Fitting a nanobody to a HEPN domain-containing protein

A surface that mixes exposed aromatic rings with charged and amide side chains poses a double problem: a binder must cover the rings while compensating any polar groups it strips of water. The target here, a HEPN domain-containing protein from Chloroflexota, presented such a surface, mostly on helices. All structures and outcomes below were computed, and no affinity was measured.

Target sequence: MARALTPETRIKKARALIEDARKIEKPQSVGWAFFSYTANVKDNLRKAFELVKLINHSPATPEDVKADARAVIEEISQAEKEILGK

Starting nanobody: QVQLQESGGGLVMTGGSLRLSCAVSGRISSSLLVAWFRQAPGKEREFVSGMNWSSGDTYSADSVKDRFTISRDKTKNTVYLQMNSLKPEDTAVYYCAAQFLVYSEGIIRIGETVYWGQGTQVTVSS

This is the structural model for those sequences.
Amino acid sequence: MARALTPETRIKKARALIEDARKIEKPQSVGWAFFSYTANVKDNLRKAFELVKLINHSPATPEDVKADARAVIEEISQAEKEILGK
Amino acid sequence: QVQLQESGGGLVMTGGSLRLSCAVSGRISSSLLVAWFRQAPGKEREFVSGMNWSSGDTYSADSVKDRFTISRDKTKNTVYLQMNSLKPEDTAVYYCAAQFLVYSEGIIRIGETVYWGQGTQVTVSS
């Protein structure tokens, strides 16, 4: 059963993924735990970006929603820098 | 479920090159992480290089990122580790490992099982 997500719903889900990425506990050890942590953070942020990346280019979307999508994209970039150090 | 089989290890002189292969069999989803680890005698297993199978994104440990490159061939379901400018310190058993990431309930979570290969020995002589 297919469901179309509205831009507003896409933005909300993207922010939930950003919050989840920030909540993942950073491991004390190196090795698999560190690799898995880094990959998990990146995949949450990548999924967040996929949800919102086209909103700003949609002609039918109101400008305030487009501005919010651009803000989410900045939030993704900032989260990556703060969590992973670039 | 997946199974991993490493190959390509051996004896090589300092400064030489080797390419390791990790053949992945079973069901491969778009959210599979594949990584190389190594373990020298008396040391803990350490991360070398990894990639997200679907995106192609890679990570390498700082100690090897200028010398080792991870890549994949999707038609052969194989992940490679190209090792250049090898040093005696690179001597170890090299392992391939895999883990799924699962999109569920609006977020991405690490799957429960880590799959490991049996290892392949790399020995770098002076």

Residues are numbered sequentially along each chain, without an antibody numbering scheme. Initially, the binder's Ala35, Phe37 and Gln99 met the target's Trp32. Its CDR2 reached the target's Lys42, Asp43 and Arg46, while CDR3 also touched Leu17, Asp20 and residues from Ser36 to Lys47. Every substitution was made in the binder, and each mutant was built from and compared with the best design so far, the incumbent.

The first mutant, Q99R with I108Y in CDR3, was predicted to improve binding and became the incumbent. Arg99 still lay against the target's Trp32 but hydrogen-bonded to Ser36 instead. Tyr108 kept isoleucine's contacts with Asp43 and Asn44, including a backbone hydrogen bond to the latter, and also reached Lys47. Greater reach at either position may have helped.

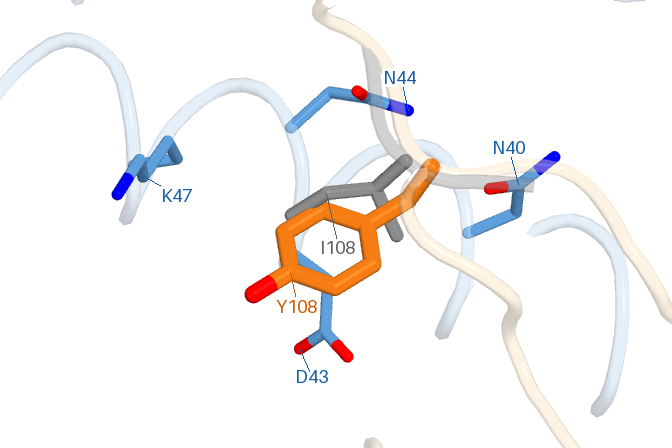
I108Y beside the target's Asn40, Asp43, Asn44 and Lys47, with the old side chain gray, the new one orange and target residues blue. These views use one predicted model apiece and draw its polar contacts as dashes; the text follows the consensus of the predictions, so the two can differ.

M51V in CDR2 left predicted binding essentially unchanged and was not kept. Methionine and valine alike only grazed the target's Phe35, so little was at stake.

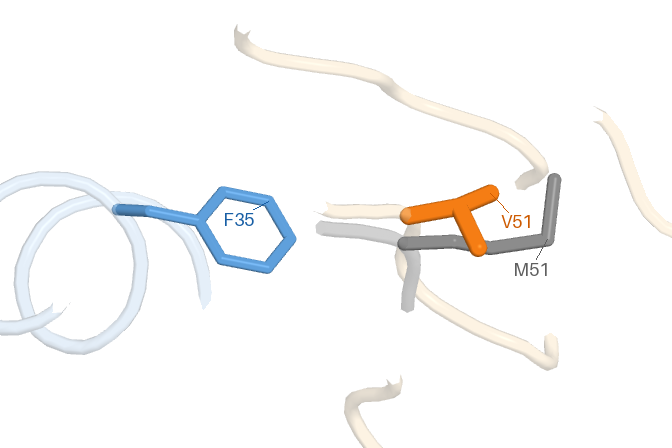
M51V near the target's Phe35.

Y59L with Y108K was expected to give a much weaker binder. In CDR2, Tyr59 had covered the target's Gly31, Phe34 and Phe35, whereas leucine reached only Phe35. Lys108 found no stable partner, and the binder's Ile107 and Ile110 lost Asp20 and Asn40, respectively. Removing these broad rings probably cost useful packing.

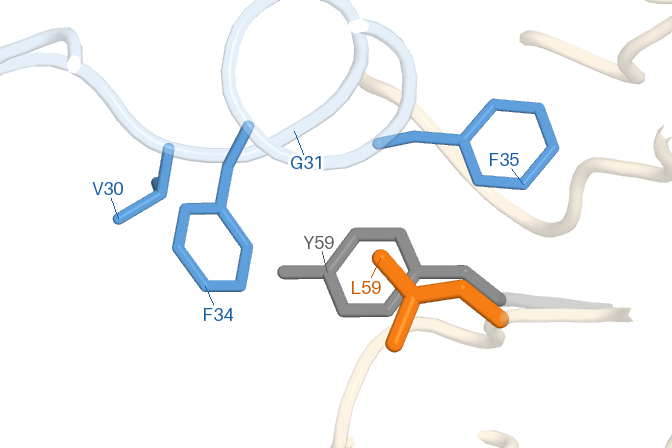
Y59L with the target's Val30, Gly31, Phe34 and Phe35.

Combining Y59F, I107S and Y108R was predicted to impair binding severely. Phe59 met the target's Phe34 and Thr38 but left Gly31 and Phe35, and Ser107 gave up isoleucine's packing on Leu17 and Asp20. Arg108 formed a salt bridge with Asp43 yet sat near the positive Lys47, where repulsion may have offset the attraction.

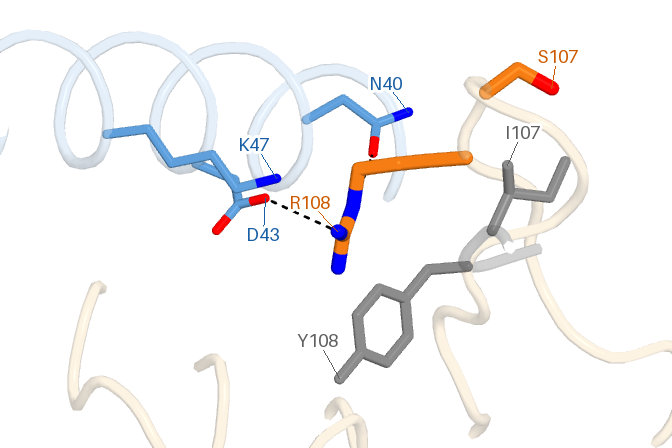
Y108R and I107S with the target's Asn40, Asp43 and Lys47, the old binder overlaid on the new pose.

The mutant carrying R99Q, Y103W and Y108T was expected to be a weaker binder. Gln99 recovered its hydrogen bond to the target's Trp32 but lost Ser36. In CDR3, Trp103 added Leu17 to tyrosine's contact with Lys47, and Thr108 hydrogen-bonded to Asp43 and Lys47. These gains apparently fell short of the losses, which included the binder's Asn52 bond to Asp43.

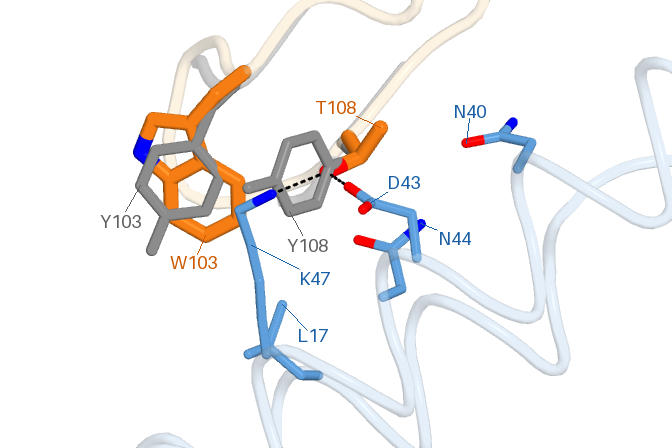
Y108T and Y103W with the target's Leu17, Asn40, Asp43, Asn44 and Lys47.

I107R alone was predicted to improve binding, and this mutant became the incumbent. Isoleucine had rested on the target's Leu17 and Asp20, and arginine kept only Asp20. Packing did not explain the gain, but a positive side chain plausibly suited that carboxylate better than a hydrocarbon did.

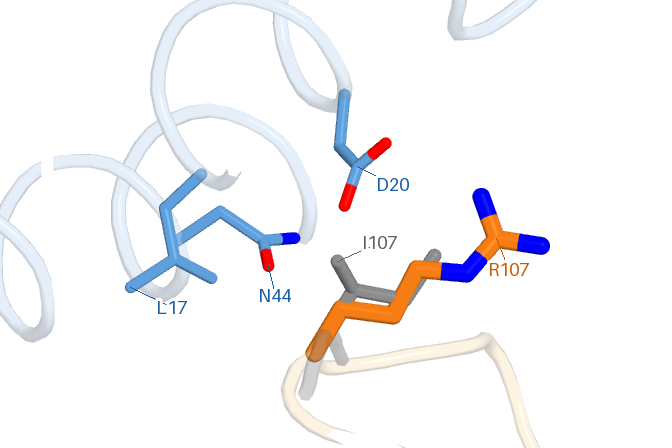
I107R with the target's Leu17, Asp20 and Asn44.

With Y108Q, the expected result was a far weaker binder. Glutamine hydrogen-bonded to the target's Asn40, Asp43 and Lys47 but lost Asn44. The binder's Asn52, Asp57 and Tyr103 also let go of Asp43, Arg46 and Lys47, respectively. This single substitution suggested that tyrosine supported the surrounding interface in a way that flexible hydrogen bonds could not.

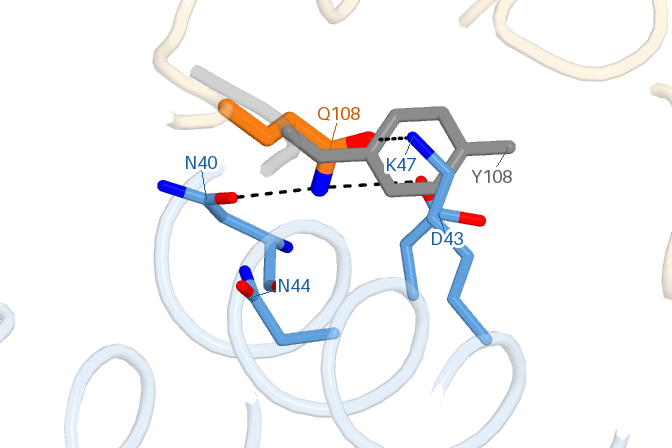
Y108Q with the target's Asn40, Asp43, Asn44 and Lys47.

S55D together with L101H was predicted to impair binding. In CDR2, serine had brushed the target's Arg46, and aspartate merely brushed Lys42. In CDR3, Leu101 had fitted against Ala39, Asn40 and Asp43, whereas the more polar histidine made only glancing contacts, and the binder moved. Lost leucine packing was a likely, though unisolated, cause.

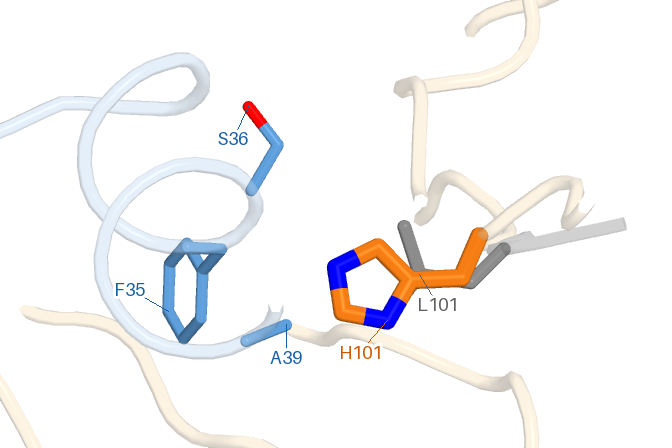
L101H with the target's Phe35, Ser36 and Ala39, the old binder overlaid on the new pose.

A weaker binder was also expected from G50N, S55K and R99L. Asn50 in CDR2 pressed on the target's Phe35, which glycine had scarcely reached, and Lys55 had no lasting contact. Leu99 stayed on Trp32 but could not hydrogen-bond to Ser36. The pose changed too, taking the binder's Leu33 off Ser36 and Ala39, so the cause remained ambiguous.

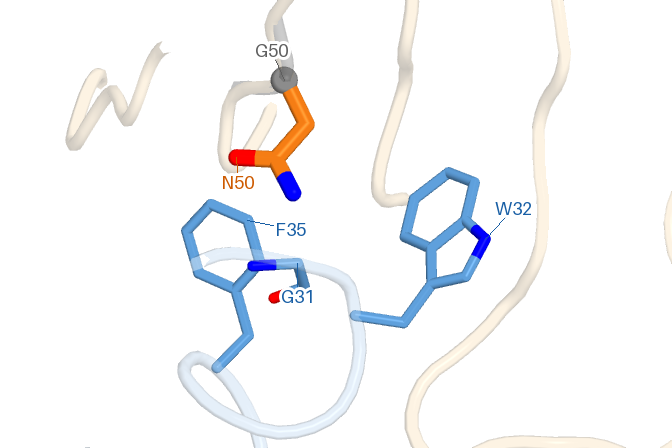
G50N with the target's Gly31, Trp32 and Phe35, the old binder overlaid on the new pose.

A35G, G50R and Y103W together were predicted to impair binding greatly. Removing the methyl of Ala35 in CDR1 nearly erased its contact with the target's Trp32. Arg50 lay against Trp32, Phe35 and Ala39, and Trp103 again added Leu17. The binder's framework Phe47 lost Trp32, perhaps crowded by a charged side chain ill suited to this nonpolar patch.

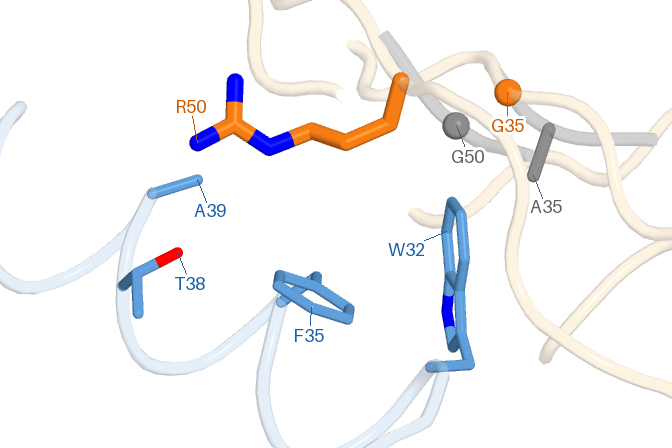
G50R and A35G with the target's Trp32, Phe35, Thr38 and Ala39.

The combination of L33V, G50L and I110F had no clear predicted effect, and the incumbent stayed. The shorter Val33 in CDR1 kept the target's Trp32 and Phe35 but lost Ser36 and Ala39. Leu50 packed on the same rings, while Phe110 in CDR3 traded Asn40 for Trp32. In the shifted pose, new hydrophobic packing may have balanced CDR2's lost bonds to Asp43 and Arg46.

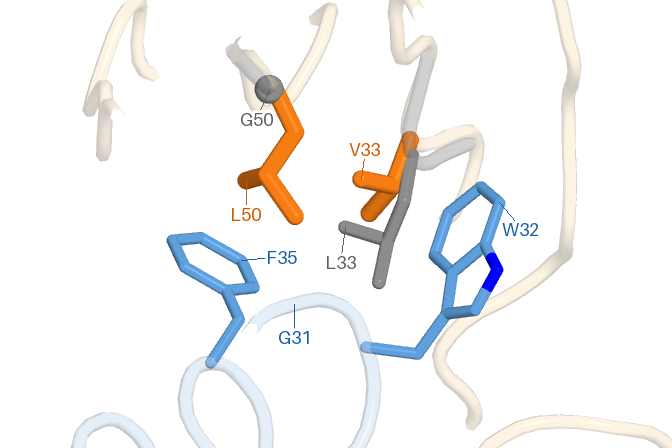
L33V and G50L with the target's Gly31, Trp32 and Phe35, the old binder overlaid on the new pose.

S31A with D57L was expected to bind about as well as the incumbent and was set aside. Neither residue at CDR1 position 31 held the target. Leu57 replaced aspartate's salt bridges to Lys42 and Arg46 with packing on Phe34, Phe35 and Thr38 as the binder repositioned, apparently an even exchange.

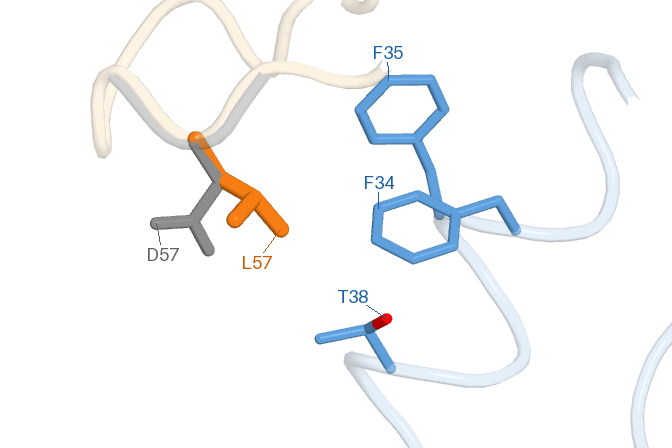
D57L with the target's Phe34, Phe35 and Thr38, the old binder overlaid on the new pose.

Predicted binding held level with A35L, G106S and I110F, which were not retained. Leu35 extended alanine's contact with the target's Trp32 to Gly31 and Phe35. In CDR3, Gly106 had skimmed Leu17, whereas Ser106 made a backbone hydrogen bond to Lys47. Phe110 left Asn40 for Trp32 and Ala33. The binder shifted and its Leu33 and Phe47 lost contacts, possibly cancelling the gains.

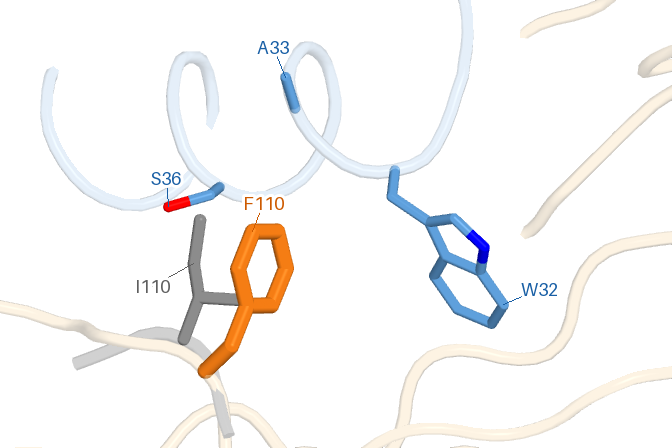
I110F with the target's Trp32, Ala33 and Ser36, the old binder overlaid on the new pose.

The mutant with S55Y, Y103F and E105G was expected to be a stronger binder and took over as incumbent. Tyr55 packed on the target's Asp43 and Arg46, well beyond serine's slight touch. Phe103 held Lys47 without needing a hydroxyl, and CDR3 position 105 made no steady contact before or after. The binder's Asp57 lost its bridge to Lys42. Tyrosine's added coverage was the most visible explanation, though removing Glu105's charge could also have mattered.

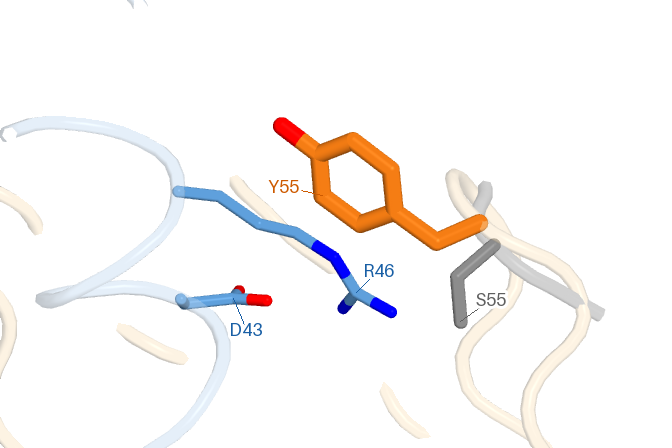
S55Y with the target's Asp43 and Arg46.

L33E on its own was predicted to impair binding. Leucine had covered the target's Phe35, Ser36 and Ala39, and glutamate kept only Phe35. The pose moved, separating the binder's Tyr55 from Arg46 and Asn52 from Asp43. A carboxylate was probably costly on this uncharged surface.

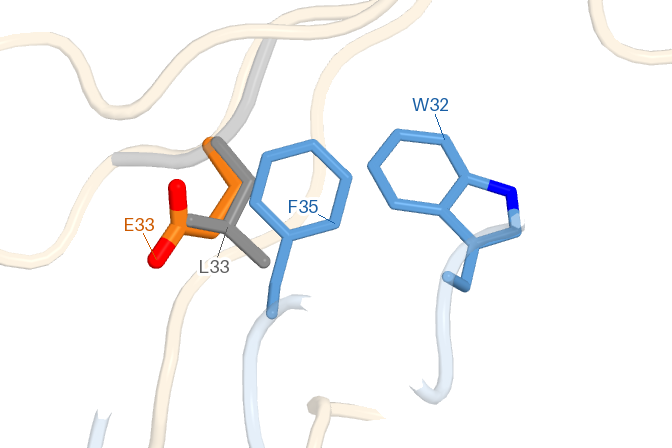
L33E with the target's Trp32 and Phe35, the old binder overlaid on the new pose.

Pairing G50S with Y108F gave a mutant expected to be a weaker binder. Ser50 hydrogen-bonded to the backbone of the target's Gly31 and packed on Phe35. As the pose shifted, Phe108 kept Asp43 but exchanged Asn44 and Lys47 for Ala39 and Asn40. Either the missing hydroxyl or the added side chain at position 50 could have been responsible.

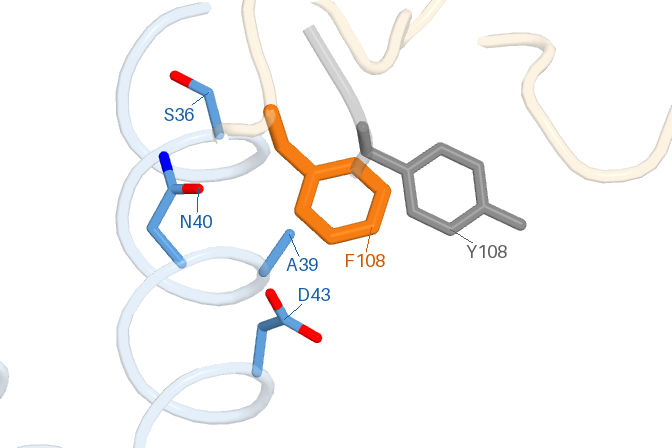
Y108F with the target's Ser36, Ala39, Asn40 and Asp43, the old binder overlaid on the new pose.

S31H, G50V and R109L were jointly predicted to impair binding sharply. In this incumbent, Ser31 hydrogen-bonded to the target's Asp43, a link histidine did not preserve. Val50 packed on Trp32 and Phe35, while Leu109 in CDR3 lost arginine's faint contact with Asn40. The displaced binder also lost its Asn52 bond to Asp43, so weaker polar anchoring may have contributed.

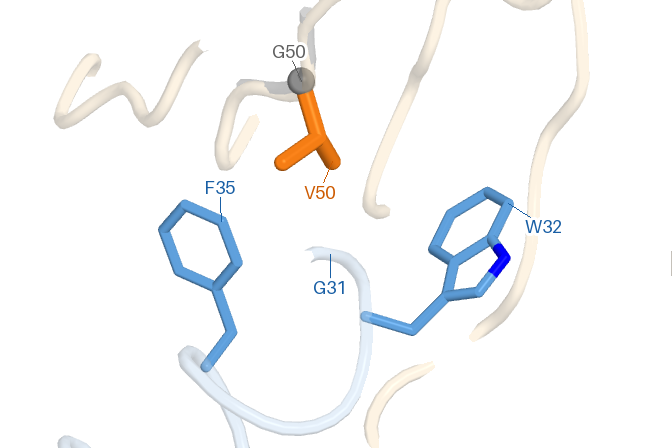
G50V with the target's Gly31, Trp32 and Phe35, the old binder overlaid on the new pose.

The best design overall carried S55Y, Q99R, Y103F, E105G, I107R and I108Y. It was expected to be a much stronger binder than the starting nanobody, and its confidently modelled interface included a salt bridge from Arg107 to the target's Asp20.

Final nanobody: QVQLQESGGGLVMTGGSLRLSCAVSGRISSSLLVAWFRQAPGKEREFVSGMNWSYGDTYSADSVKDRFTISRDKTKNTVYLQMNSLKPEDTAVYYCAARFLVFSGGRYRIGETVYWGQGTQVTVSS

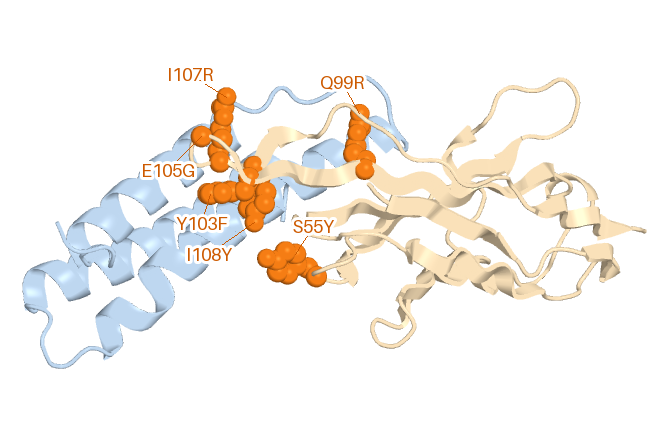
The final complex, with the target pale blue, the binder pale orange and side chains that differ from the start as orange spheres.

The predictions favored hydrophobic cover for the target's Gly31, Trp32, Phe34 and Phe35, supplied by the binder's Leu33, Ala35, Phe37, Phe47 and Tyr59. Arg99 joined packing on Trp32 to a hydrogen bond with Ser36, while aliphatic Leu101 and Ile110 covered the helix around Asn40. On the charged side, they favored rings at binder positions 55, 103 and 108 against Asp43, Asn44, Arg46 and Lys47, small hydrogen-bonding residues at 31 and 52 for Asp43, and arginine at 107 for Asp20. Asp57 paired with Arg46 but appeared replaceable.

The predictions argued most directly against glutamate at binder position 33 and glutamine at 108, and every mutant that replaced Tyr108, Tyr59 or Leu101 fared worse, mostly alongside other substitutions. No mutant that enlarged Gly50 improved on its incumbent. Overall, they favored broad side chains that extended existing packing, with charge placed where the target offered an opposite charge and no like charge close by.